The starting design was an antibody Fv modelled against a largely helical face of a glutathione S-transferase N-terminal domain-containing protein from Bdellovibrionota.

Target sequence: MKKLELYFFPQCPYCQIVESALRVTGLENSVTYYDIHDEPHRKEELIKMTGRGTVPCLVIDGKPMHESRDIADWLHKYAKEIAHGGDQVSGN

Starting design: VH: EVQLVQSGAEVKKPGESLRISCKGSGYNFTDHSLSWVRQMPGKGLEWMGRISRKYDIVNYSPSFQGHVTLSADKSISTAYLQWSSLKASDTAIYYCARDGDSDGGELASWGQGTLVTVSS VL: DIQMTQSPSSLSASVGDRVTITCRASQSVNIFLNWYQQKPGKAPKLLIYAASTLQSGVPSRFSGRLSGTDFTLTISSLQPEDFATYYCQQDFLFPWTFGQGTKVEIK

Here is the predicted structure of the unmutated complex.
């Protein structure tokens, strides 16, 4: 299982694309959420890691991925990969 | 200039297989995802599914899941829509459409459409 | 699935008229609502994305607005070339869905 960390804030429209993908793929509880508005030091971490403070950003085993649609597509792929182990996960 | 050129019209019988194509040019094919959209005679637009630009992941509309297959050959910048067994109700125009430059999924460039006629 | 309901289903108007087409989402789609124009025998053409952003090359007489789950496309001064069917489409949650279309006829 990969370590997944999401840098976001709740009212961010593009973050909601990622949050919706997490819900549909059943991965909501497999991600650690860092709200950069509630915890300003998380934005500082994001800037140090990536050179930009933009969200959403999904960190996958320590490697950052920007762009909400790329993140959503990756989540759908990952959900299929872990479901390949014999259990069918709901999704499209 | 971005162009999506689709394969020509098809006349088929129920039960036959078919693969239609959409060739992209004027952009880096792997920088954009591609959707297929059906339009039945006299009807509106239906999103069928999307193939992801970087991960070969396909997201299907439930209405088409299991009936069609979306795929791509990145080496020739071509996407495919395929049926293993056509039905008469598959008679429609099929469009391929590429996303734009935003981080959304807006369908910014469209192919000319491929008419598929399935009749006994 | 998110249902997109357009109104009216058709309308007739004169050149120069202000035309408004409404699209309602059955649940929140945030700003992720697009508008397309389709003329008979042609592929659809993107007009507006992200609710209100005008696509490059589209005349400024087209505009989009949102209020909650209600979205509008406005043509400020209808031109003869605007005879077409217009579709809204949400790209927030799979499956992406289109409205049923609004046919605009020029008197």
């Amino acid at each position: 299982m990969k370590k997944l960390e999401l840098y976001f804030f709740p009212q961010c429209p593009y973050c909601q694309i990622v949050e919706s993908a997490l819900r549909v793929t059943g991965l909501e509880n497999s991600v650690t959420y860092y709200d950069i508005h509630d915890e300003p030091h998380r934005k500082e971490e994001l800037i140090k890691m990536t050179g930009r403070g933009t969200v959403p950003c999904l960190v996958i085993d320590g490697k950052p991925m920007h762009e909400s649609r790329d993140i959503a597509d990756w989540l759908h792929k990952y959900a299929k990969e872990i479901a390949h182990g014999g259990d069918q996960v709901s999704g499209n | 200039e971005v162009q999506l050129v689709q394969s020509g019209a098809e006349v088929k019988k129920p039960g036959e297989s078919l693969r239609i194509s959409c060739k992209g040019s004027g952009y880096n094919f792997t920088d954009h995802s591609l959707s297929w959209v059906r339009q039945m005679p006299g009807k509106g637009l239906e999103w069928m599914g999307r193939i992801s630009r970087k991960y070969d992941i396909v997201n299907y509309s439930p209405s088409f899941q299991g009936h069609v297959t979306l795929s791509a050959d990145k080496s020739i910048s071509t996407a495919y829509l395929q049926w293993s067994s056509l039905k008469a109700s598959d008679t429609a125009i099929y469009y391929c459409a590429r996303d734009g430059d935003s981080d959304g999924g807006e369908l910014a460039s469209w192919g000319q459409g491929t008419l598929v006629t399935v009749s006994s | 699935d998110i249902q997109m309901t357009q109104s009216p289903s058709s309308l007739s108007a004169s050149v120069g008229d202000r035309v408004t087409i409404t699209c309602r989402a059955s649940q929140s789609v945030n700003i992720f609502l697009n508008w397309y124009q389709q003329k008979p025998g042609k592929a659809p053409k993107l007009l507006i994305y992200a609710a209100s952003t005008l696509q490059s090359g589209v005349p400024s007489r087209f505009s989009g607005r949102l209020s909650g789950t209600d979205f509008t496309l406005t043509i400020s001064s209808l031109q003869p070339e605007d005879f077409a069917t217009y579709y809204c489409q949400q790209d927030f949650l799979f499956p992406w869905t289109f409205g049923q279309g609004t046919k605009v006829e020029i008197k």

Binder residues are marked HC (heavy chain) or LC (light chain), and residues without a chain label belong to the target. Numbering is sequential along each chain and follows no antibody scheme. All structures and binding effects here were computed, not measured, and may be mistaken.

In CDR-H2, HC R50 formed a salt bridge with D73 and HC R53 with D70, while HC Y55 and HC I57 rested on M65, D73 and K77. From CDR-H3, HC D103 lay against Y14 and E67 and hydrogen-bonded to S68 and R69. LC N30, LC I31, LC F32 and LC F92 covered the helix bearing P13, Y14, Q16 and I17. Further along CDR-L3, LC L93 met V24, LC F94 met H76 and LC W96 met R69. Each variant was built on, and compared with, the best design up to that point, called the template.

Predicted affinity for the target improved after HC L107F/A108E and LC W96Y. Neither HC position made steady contact before or after. LC W96 had lain against R69, whereas the smaller tyrosine only grazed it. LC D91 gained a salt bridge to R69, and HC R50 was no longer close to that like charge. The arginine may have found a more favorable setting, though no single mutation could be credited. This variant became the template.

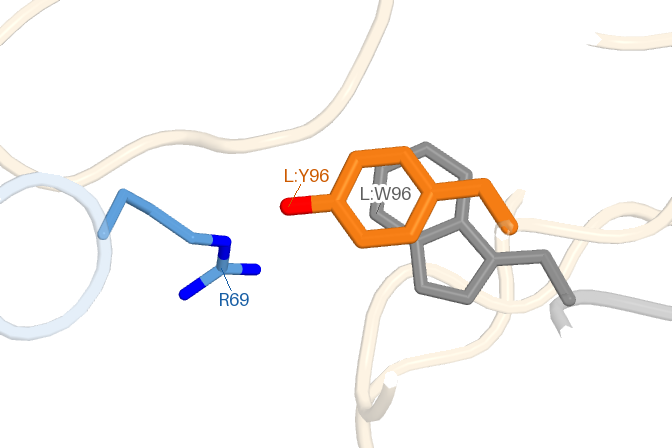
LC W96Y beside R69, with the old side chain in gray, the new one in orange and target residues in blue. Throughout, dashed lines are the polar contacts of just the one model drawn; the text follows the consensus of the predictions, so the two can differ.

The HC R50A and LC D91H variant, modelled in complex with the target, was seemingly a weaker binder. Alanine gave up the HC R50 salt bridge to D73. LC H91 still hydrogen-bonded to R69 but lacked the aspartate's charge pairing. Losing complementary charges on both chains probably accounted for the decline.

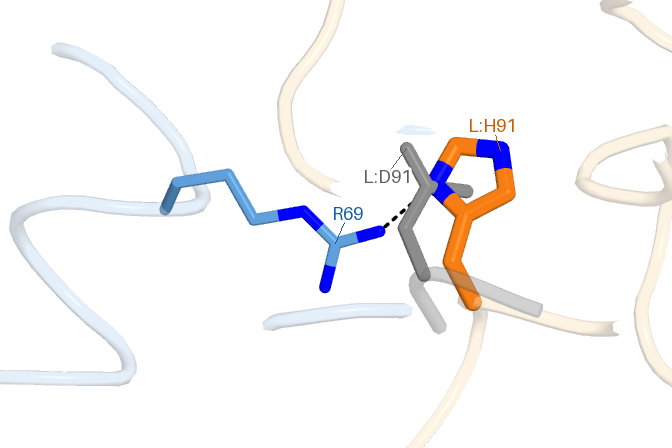
LC D91H with target residue R69.

LC D91W/F94Y amounted to a predicted downgrade in binding. Tryptophan reached I17 but could not keep the salt bridge to R69, and HC R50 again sat near that arginine. LC Y94 kept the contact with H76 and added a hydrogen bond to D73. The lost charge pair may have outweighed these additions.

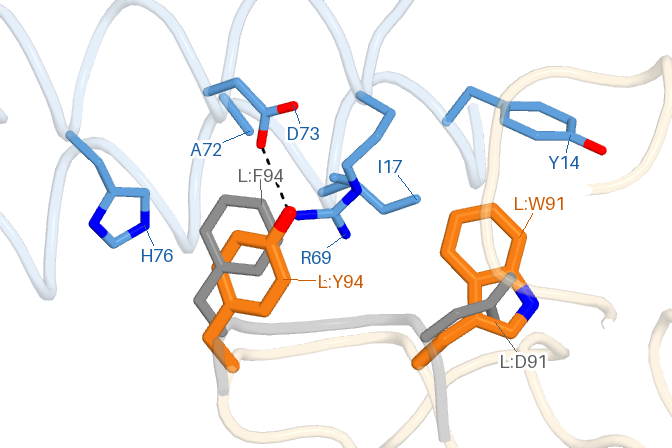
LC D91W/F94Y among Y14, I17, R69, A72, D73 and H76.

For the binder carrying HC R53L and LC F94Y, computed association was strongly favored over the template. Leucine dropped the HC R53 salt bridge to D70 and made no steady contact. LC Y94 again hydrogen-bonded to D73, this time with LC D91 intact. HC N59 replaced HC S52 as a hydrogen-bond partner of D73, and LC Y96 gained a bond to R69. A hydroxyl plausibly suited the D73 carboxylate better than a bare ring, although the leucine may also have contributed. Both mutations were carried forward.

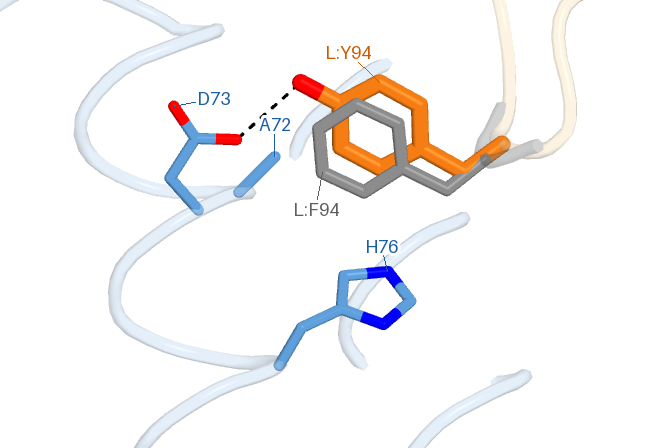
LC F94Y next to A72, D73 and H76.

Predicted affinity fell sharply after HC D103Q and LC F92H. Glutamine removed a like charge near E67 and kept several hydrogen bonds, but lost the aspartate's bond to the R69 backbone. LC F92 had spanned Q16, I17 and S20, while histidine engaged only S20. The polar ring was probably a poorer cover for hydrophobic I17, and the neutral amide a poorer partner for the backbone.

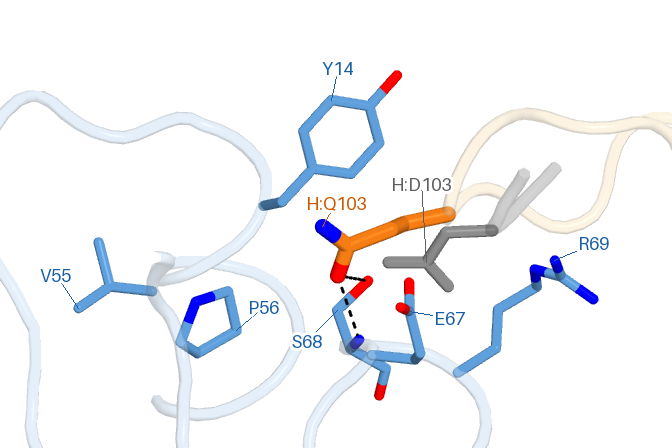
HC D103Q among Y14, V55, P56, E67, S68 and R69.

The HC D103E and LC L93F variant appeared to be a much weaker binder in the model. Glutamate kept the charge but lost the side-chain hydrogen bonds to S68 and the S68–R69 backbone, and the pose shifted. LC F93 touched S20 and V24 just as leucine had. One extra methylene may have put the carboxylate out of register, though the bulkier LC ring could also have moved the binder.

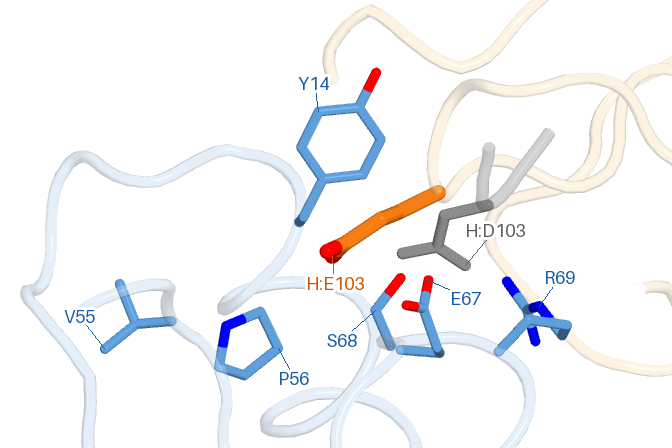
HC D103E with Y14, V55, P56, E67, S68 and R69.

LC F92M/Y94N was a step down in predicted binding. Methionine kept Q16 but let go of I17 and S20. Asparagine, apparently too short, lost the hydrogen bond to D73 and scarcely reached H76. New bonds from HC R50 and HC S52 to D70 did not seem to make up for the thinner CDR-L3 contact.

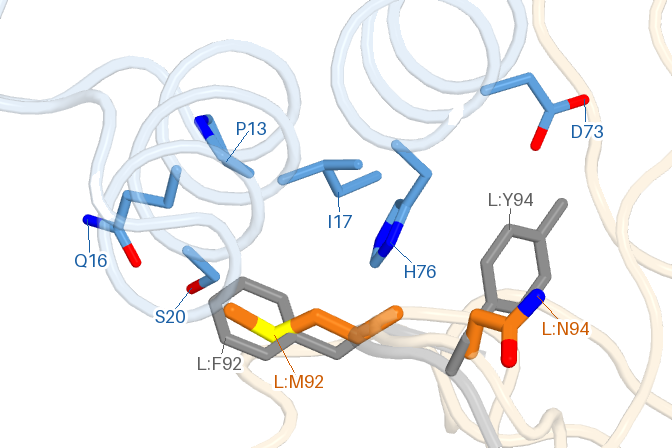
LC F92M/Y94N with P13, Q16, I17, S20, D73 and H76.

With HC K54R and LC F32Y/Y94F, computed association was strongly disfavored relative to the template. No reliable pose emerged, so the new contacts could not be read. In the template, HC K54 only brushed D70, LC F32 lay on P13, Y14 and I17, and LC Y94 bonded to D73. Adding a hydroxyl at a largely nonpolar patch and removing one beside an acid were both possible causes.

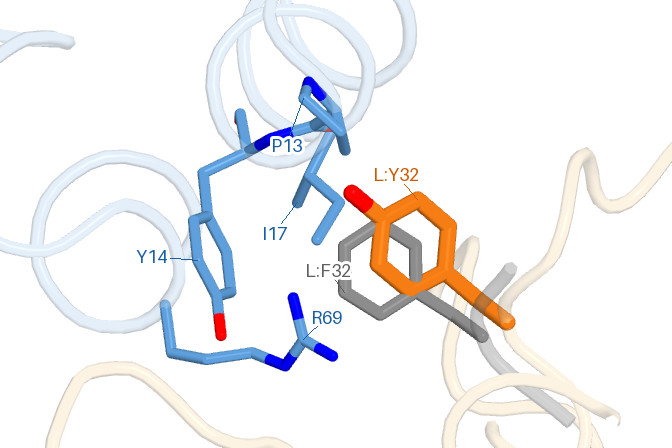
LC F32Y with P13, Y14, I17 and R69.

Predicted affinity rose after HC H32Y and LC Y94Q. HC position 32 made no steady contact with either side chain. Glutamine, longer than asparagine, preserved both the hydrogen bond to D73 and the contact with H76, so an aromatic ring seemed unnecessary there. HC R50 settled against D73, HC I57 against W74, and HC N59 moved its bond to the D73 backbone, while LC Y96 lost its bond to R69. These changes did not clearly explain the gain. The variant became the new template.

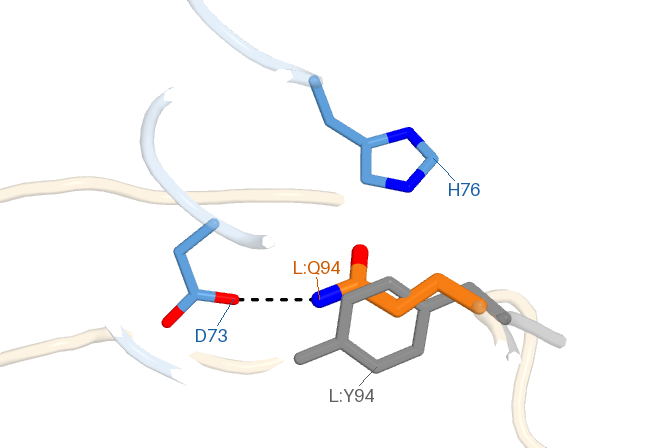
LC Y94Q beside D73 and H76.

Modelled with the target, the HC I57L and LC Q94F variant looked a far weaker binder. Leucine touched D73, W74 and K77, as isoleucine had. Phenylalanine lay against A72, D73 and H76 but could not hydrogen-bond to D73, and HC N59 also lost its bond to that residue. This suggested that D73 preferred polar partners to extra nonpolar surface, although a cost from the leucine's different branching could not be excluded.

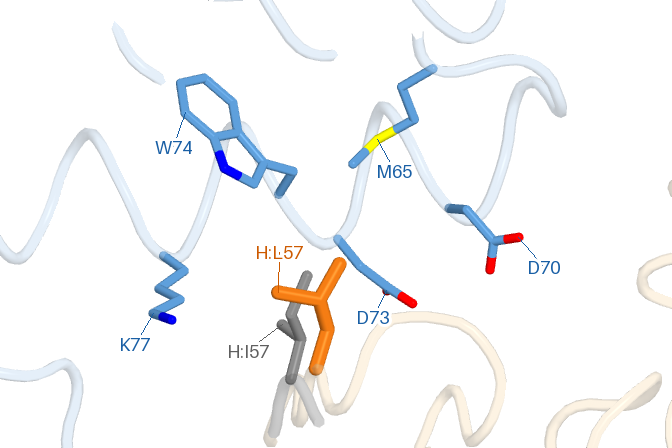
HC I57L with M65, D70, D73, W74 and K77.

HC D103N with LC N30R counted as a large predicted downgrade. In this template, HC D103 also formed a salt bridge with R69. Asparagine, similar in size but neutral, lost that pairing and the side-chain hydrogen bonds around S68. LC R30 kept the bond to Q16 but left P13. Taken with the glutamate result, this hinted that HC position 103 needed both the right length and a negative charge.

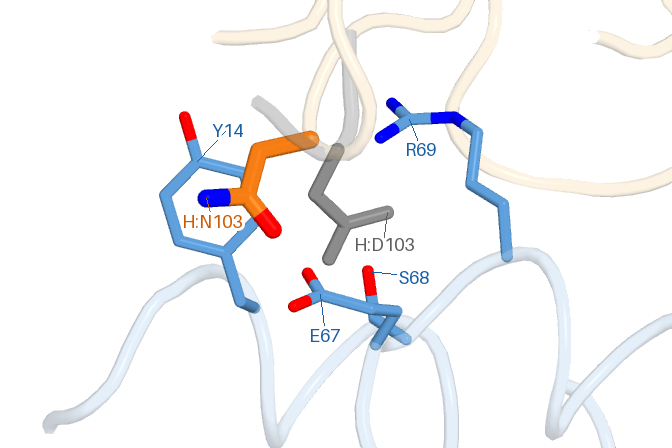
HC D103N with Y14, E67, S68 and R69.

For the binder carrying HC N59D/D103G, modelled association was far less favorable than for the template. Glycine left only glancing contact with E67 and R69 in place of the aspartate's polar network. HC D59 gained a salt bridge to K80 but traded the bond to the D73 backbone for a like charge near D73. The emptied site and the repulsion probably both hurt.

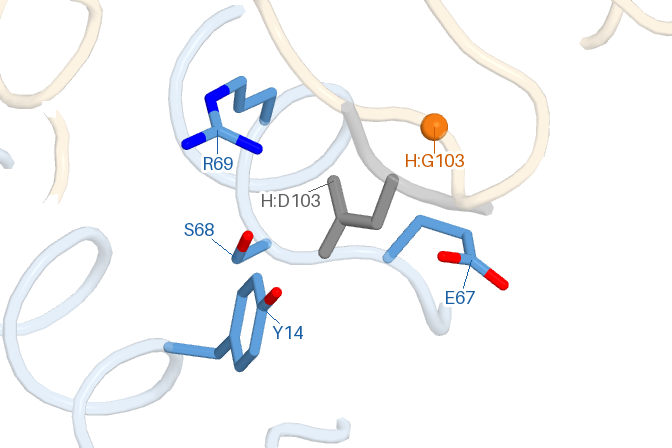
HC D103G with Y14, E67, S68 and R69.

Computed affinity dropped steeply after HC R50Y and LC N30D/L93I. The complex could not be modelled with confidence. Tyrosine could not have kept the HC R50 salt bridge to D73, aspartate put a charge where LC N30 had met P13 and Q16, and isoleucine reshaped the side chain facing S20 and V24. Which of these mattered remained unclear.

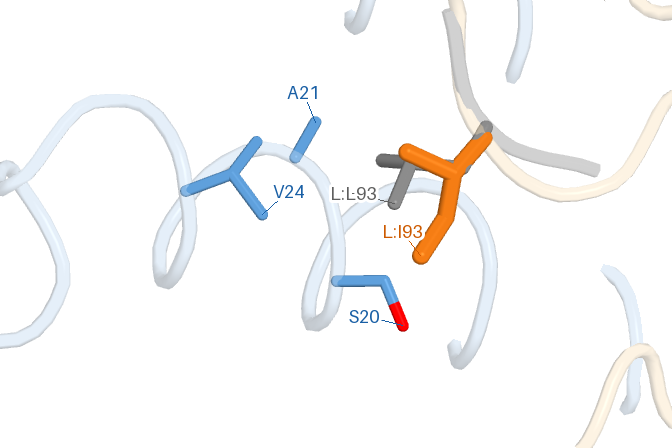
LC L93I with S20, A21 and V24, the variant laid onto the template's pose.

The HC Y55F/N59H and LC D91E variant was, in the model, seemingly a much weaker binder. HC F55 extended its contacts from M65 and D70 to D73 and W74. HC H59 bonded to D73 and touched H76, and LC E91 retained the salt bridge to R69. However, HC R50 no longer lay against D73, HC I57 left W74, and HC D103 lost its backbone bond to R69. The contacts offered little explanation for so large a drop.

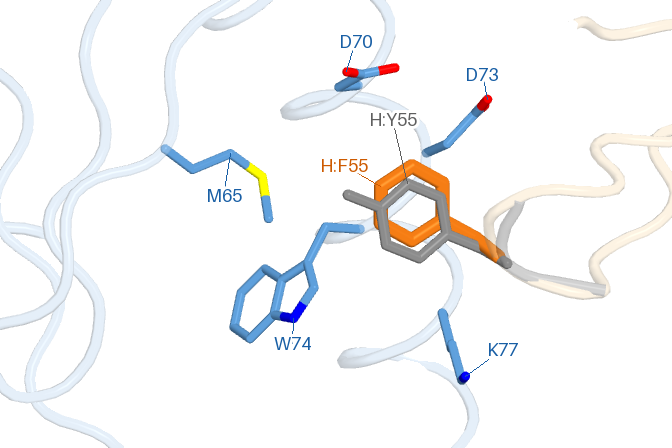
HC Y55F with M65, D70, D73, W74 and K77, the template laid onto the new pose.

HC S52Y/Y55H with LC N30M was a major setback for predicted binding. No dependable pose was found. HC S52 had sat at the edge of D70 and D73, where a tyrosine may not have fitted. Histidine offered less surface for M65 than HC Y55, and methionine lacked the amide with which LC N30 had bonded to Q16. Any of these could have contributed.

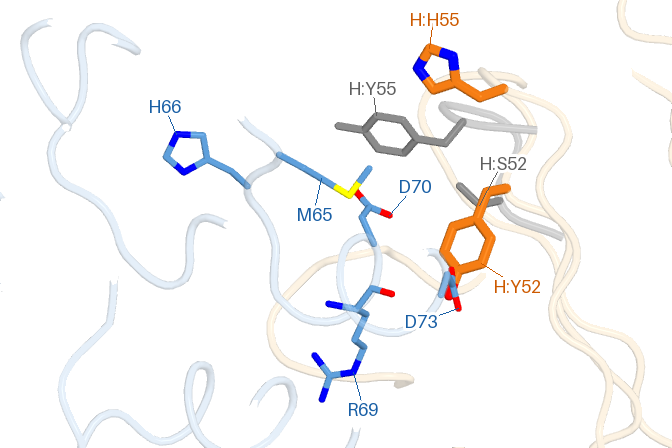
HC S52Y/Y55H with M65, H66, R69, D70 and D73, the variant laid onto the template's pose.

With HC G105D and LC D91N, predicted association was disfavored relative to the template. HC G105 had grazed R69, but the aspartate found no steady partner. LC N91 hydrogen-bonded to R69 without a salt bridge, and nearby HC D103 lost part of its hold on E67 and S68. An acid added to CDR-H3 apparently could not replace the one removed from CDR-L3.

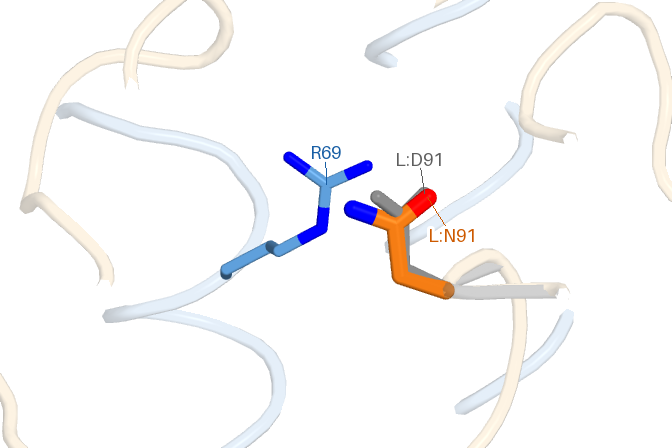
LC D91N beside R69.

Predicted affinity was greatly reduced after HC R50A/N59D. Alanine removed the positive partner of D73, while HC D59 placed a negative charge near it, again pairing with K80. HC D103 also lost its salt bridge and backbone bond to R69. The bridge to K80 seemed poor compensation for worse electrostatics around D73.

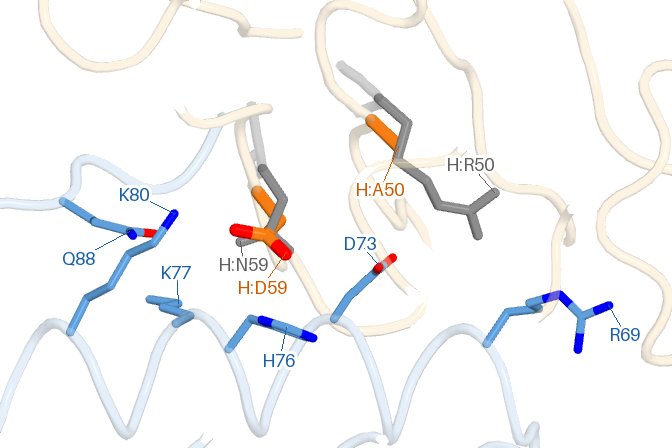
HC R50A/N59D with R69, D73, H76, K77, K80 and Q88.

The best design overall was the template that emerged from HC H32Y and LC Y94Q. Relative to the start, it carried HC H32Y/R53L/L107F/A108E and LC F94Q/W96Y. Its interface was modelled with confidence, and its predicted binding was far better than that of the starting design.

Final design: VH: EVQLVQSGAEVKKPGESLRISCKGSGYNFTDYSLSWVRQMPGKGLEWMGRISLKYDIVNYSPSFQGHVTLSADKSISTAYLQWSSLKASDTAIYYCARDGDSDGGEFESWGQGTLVTVSS VL: DIQMTQSPSSLSASVGDRVTITCRASQSVNIFLNWYQQKPGKAPKLLIYAASTLQSGVPSRFSGRLSGTDFTLTISSLQPEDFATYYCQQDFLQPYTFGQGTKVEIK

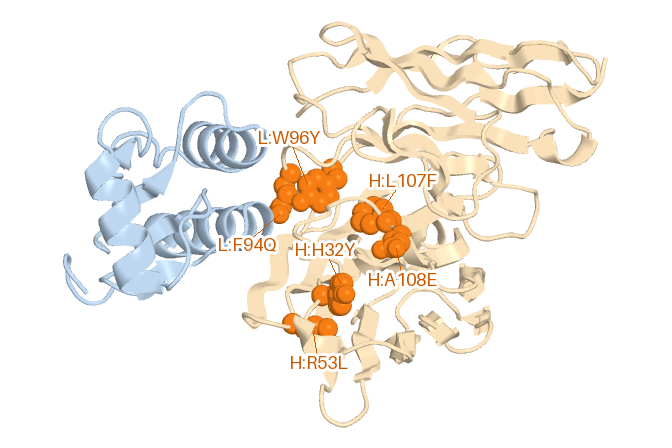
The whole final complex, with the target in pale blue, the binder in pale orange and side chains that differ from the start as orange spheres.

Because mutations always came in groups, the preferences at individual positions remained inferences. The predictions favored a binder that satisfied R69 and D73 together. On the R69 side, that meant aspartate at HC 103, short and charged enough to engage S68 and the adjoining backbone, and aspartate at LC 91 for a salt bridge. On the D73 side, it meant arginine at HC 50, a neutral asparagine at HC 59, and a hydrogen-bond donor long enough to reach from LC 94, either glutamine or tyrosine.

Around this polar core, the favored designs kept LC F32 and LC F92 over P13, Y14 and I17, LC N30 at Q16, LC L93 on V24, and HC Y55 and HC I57 along M65, W74 and K77. The HC R53 salt bridge to D70 appeared dispensable. The predictions argued against neutralizing or lengthening either key aspartate, removing HC R50, placing an acid beside D73, or trading the LC 94 hydrogen bond for nonpolar contact.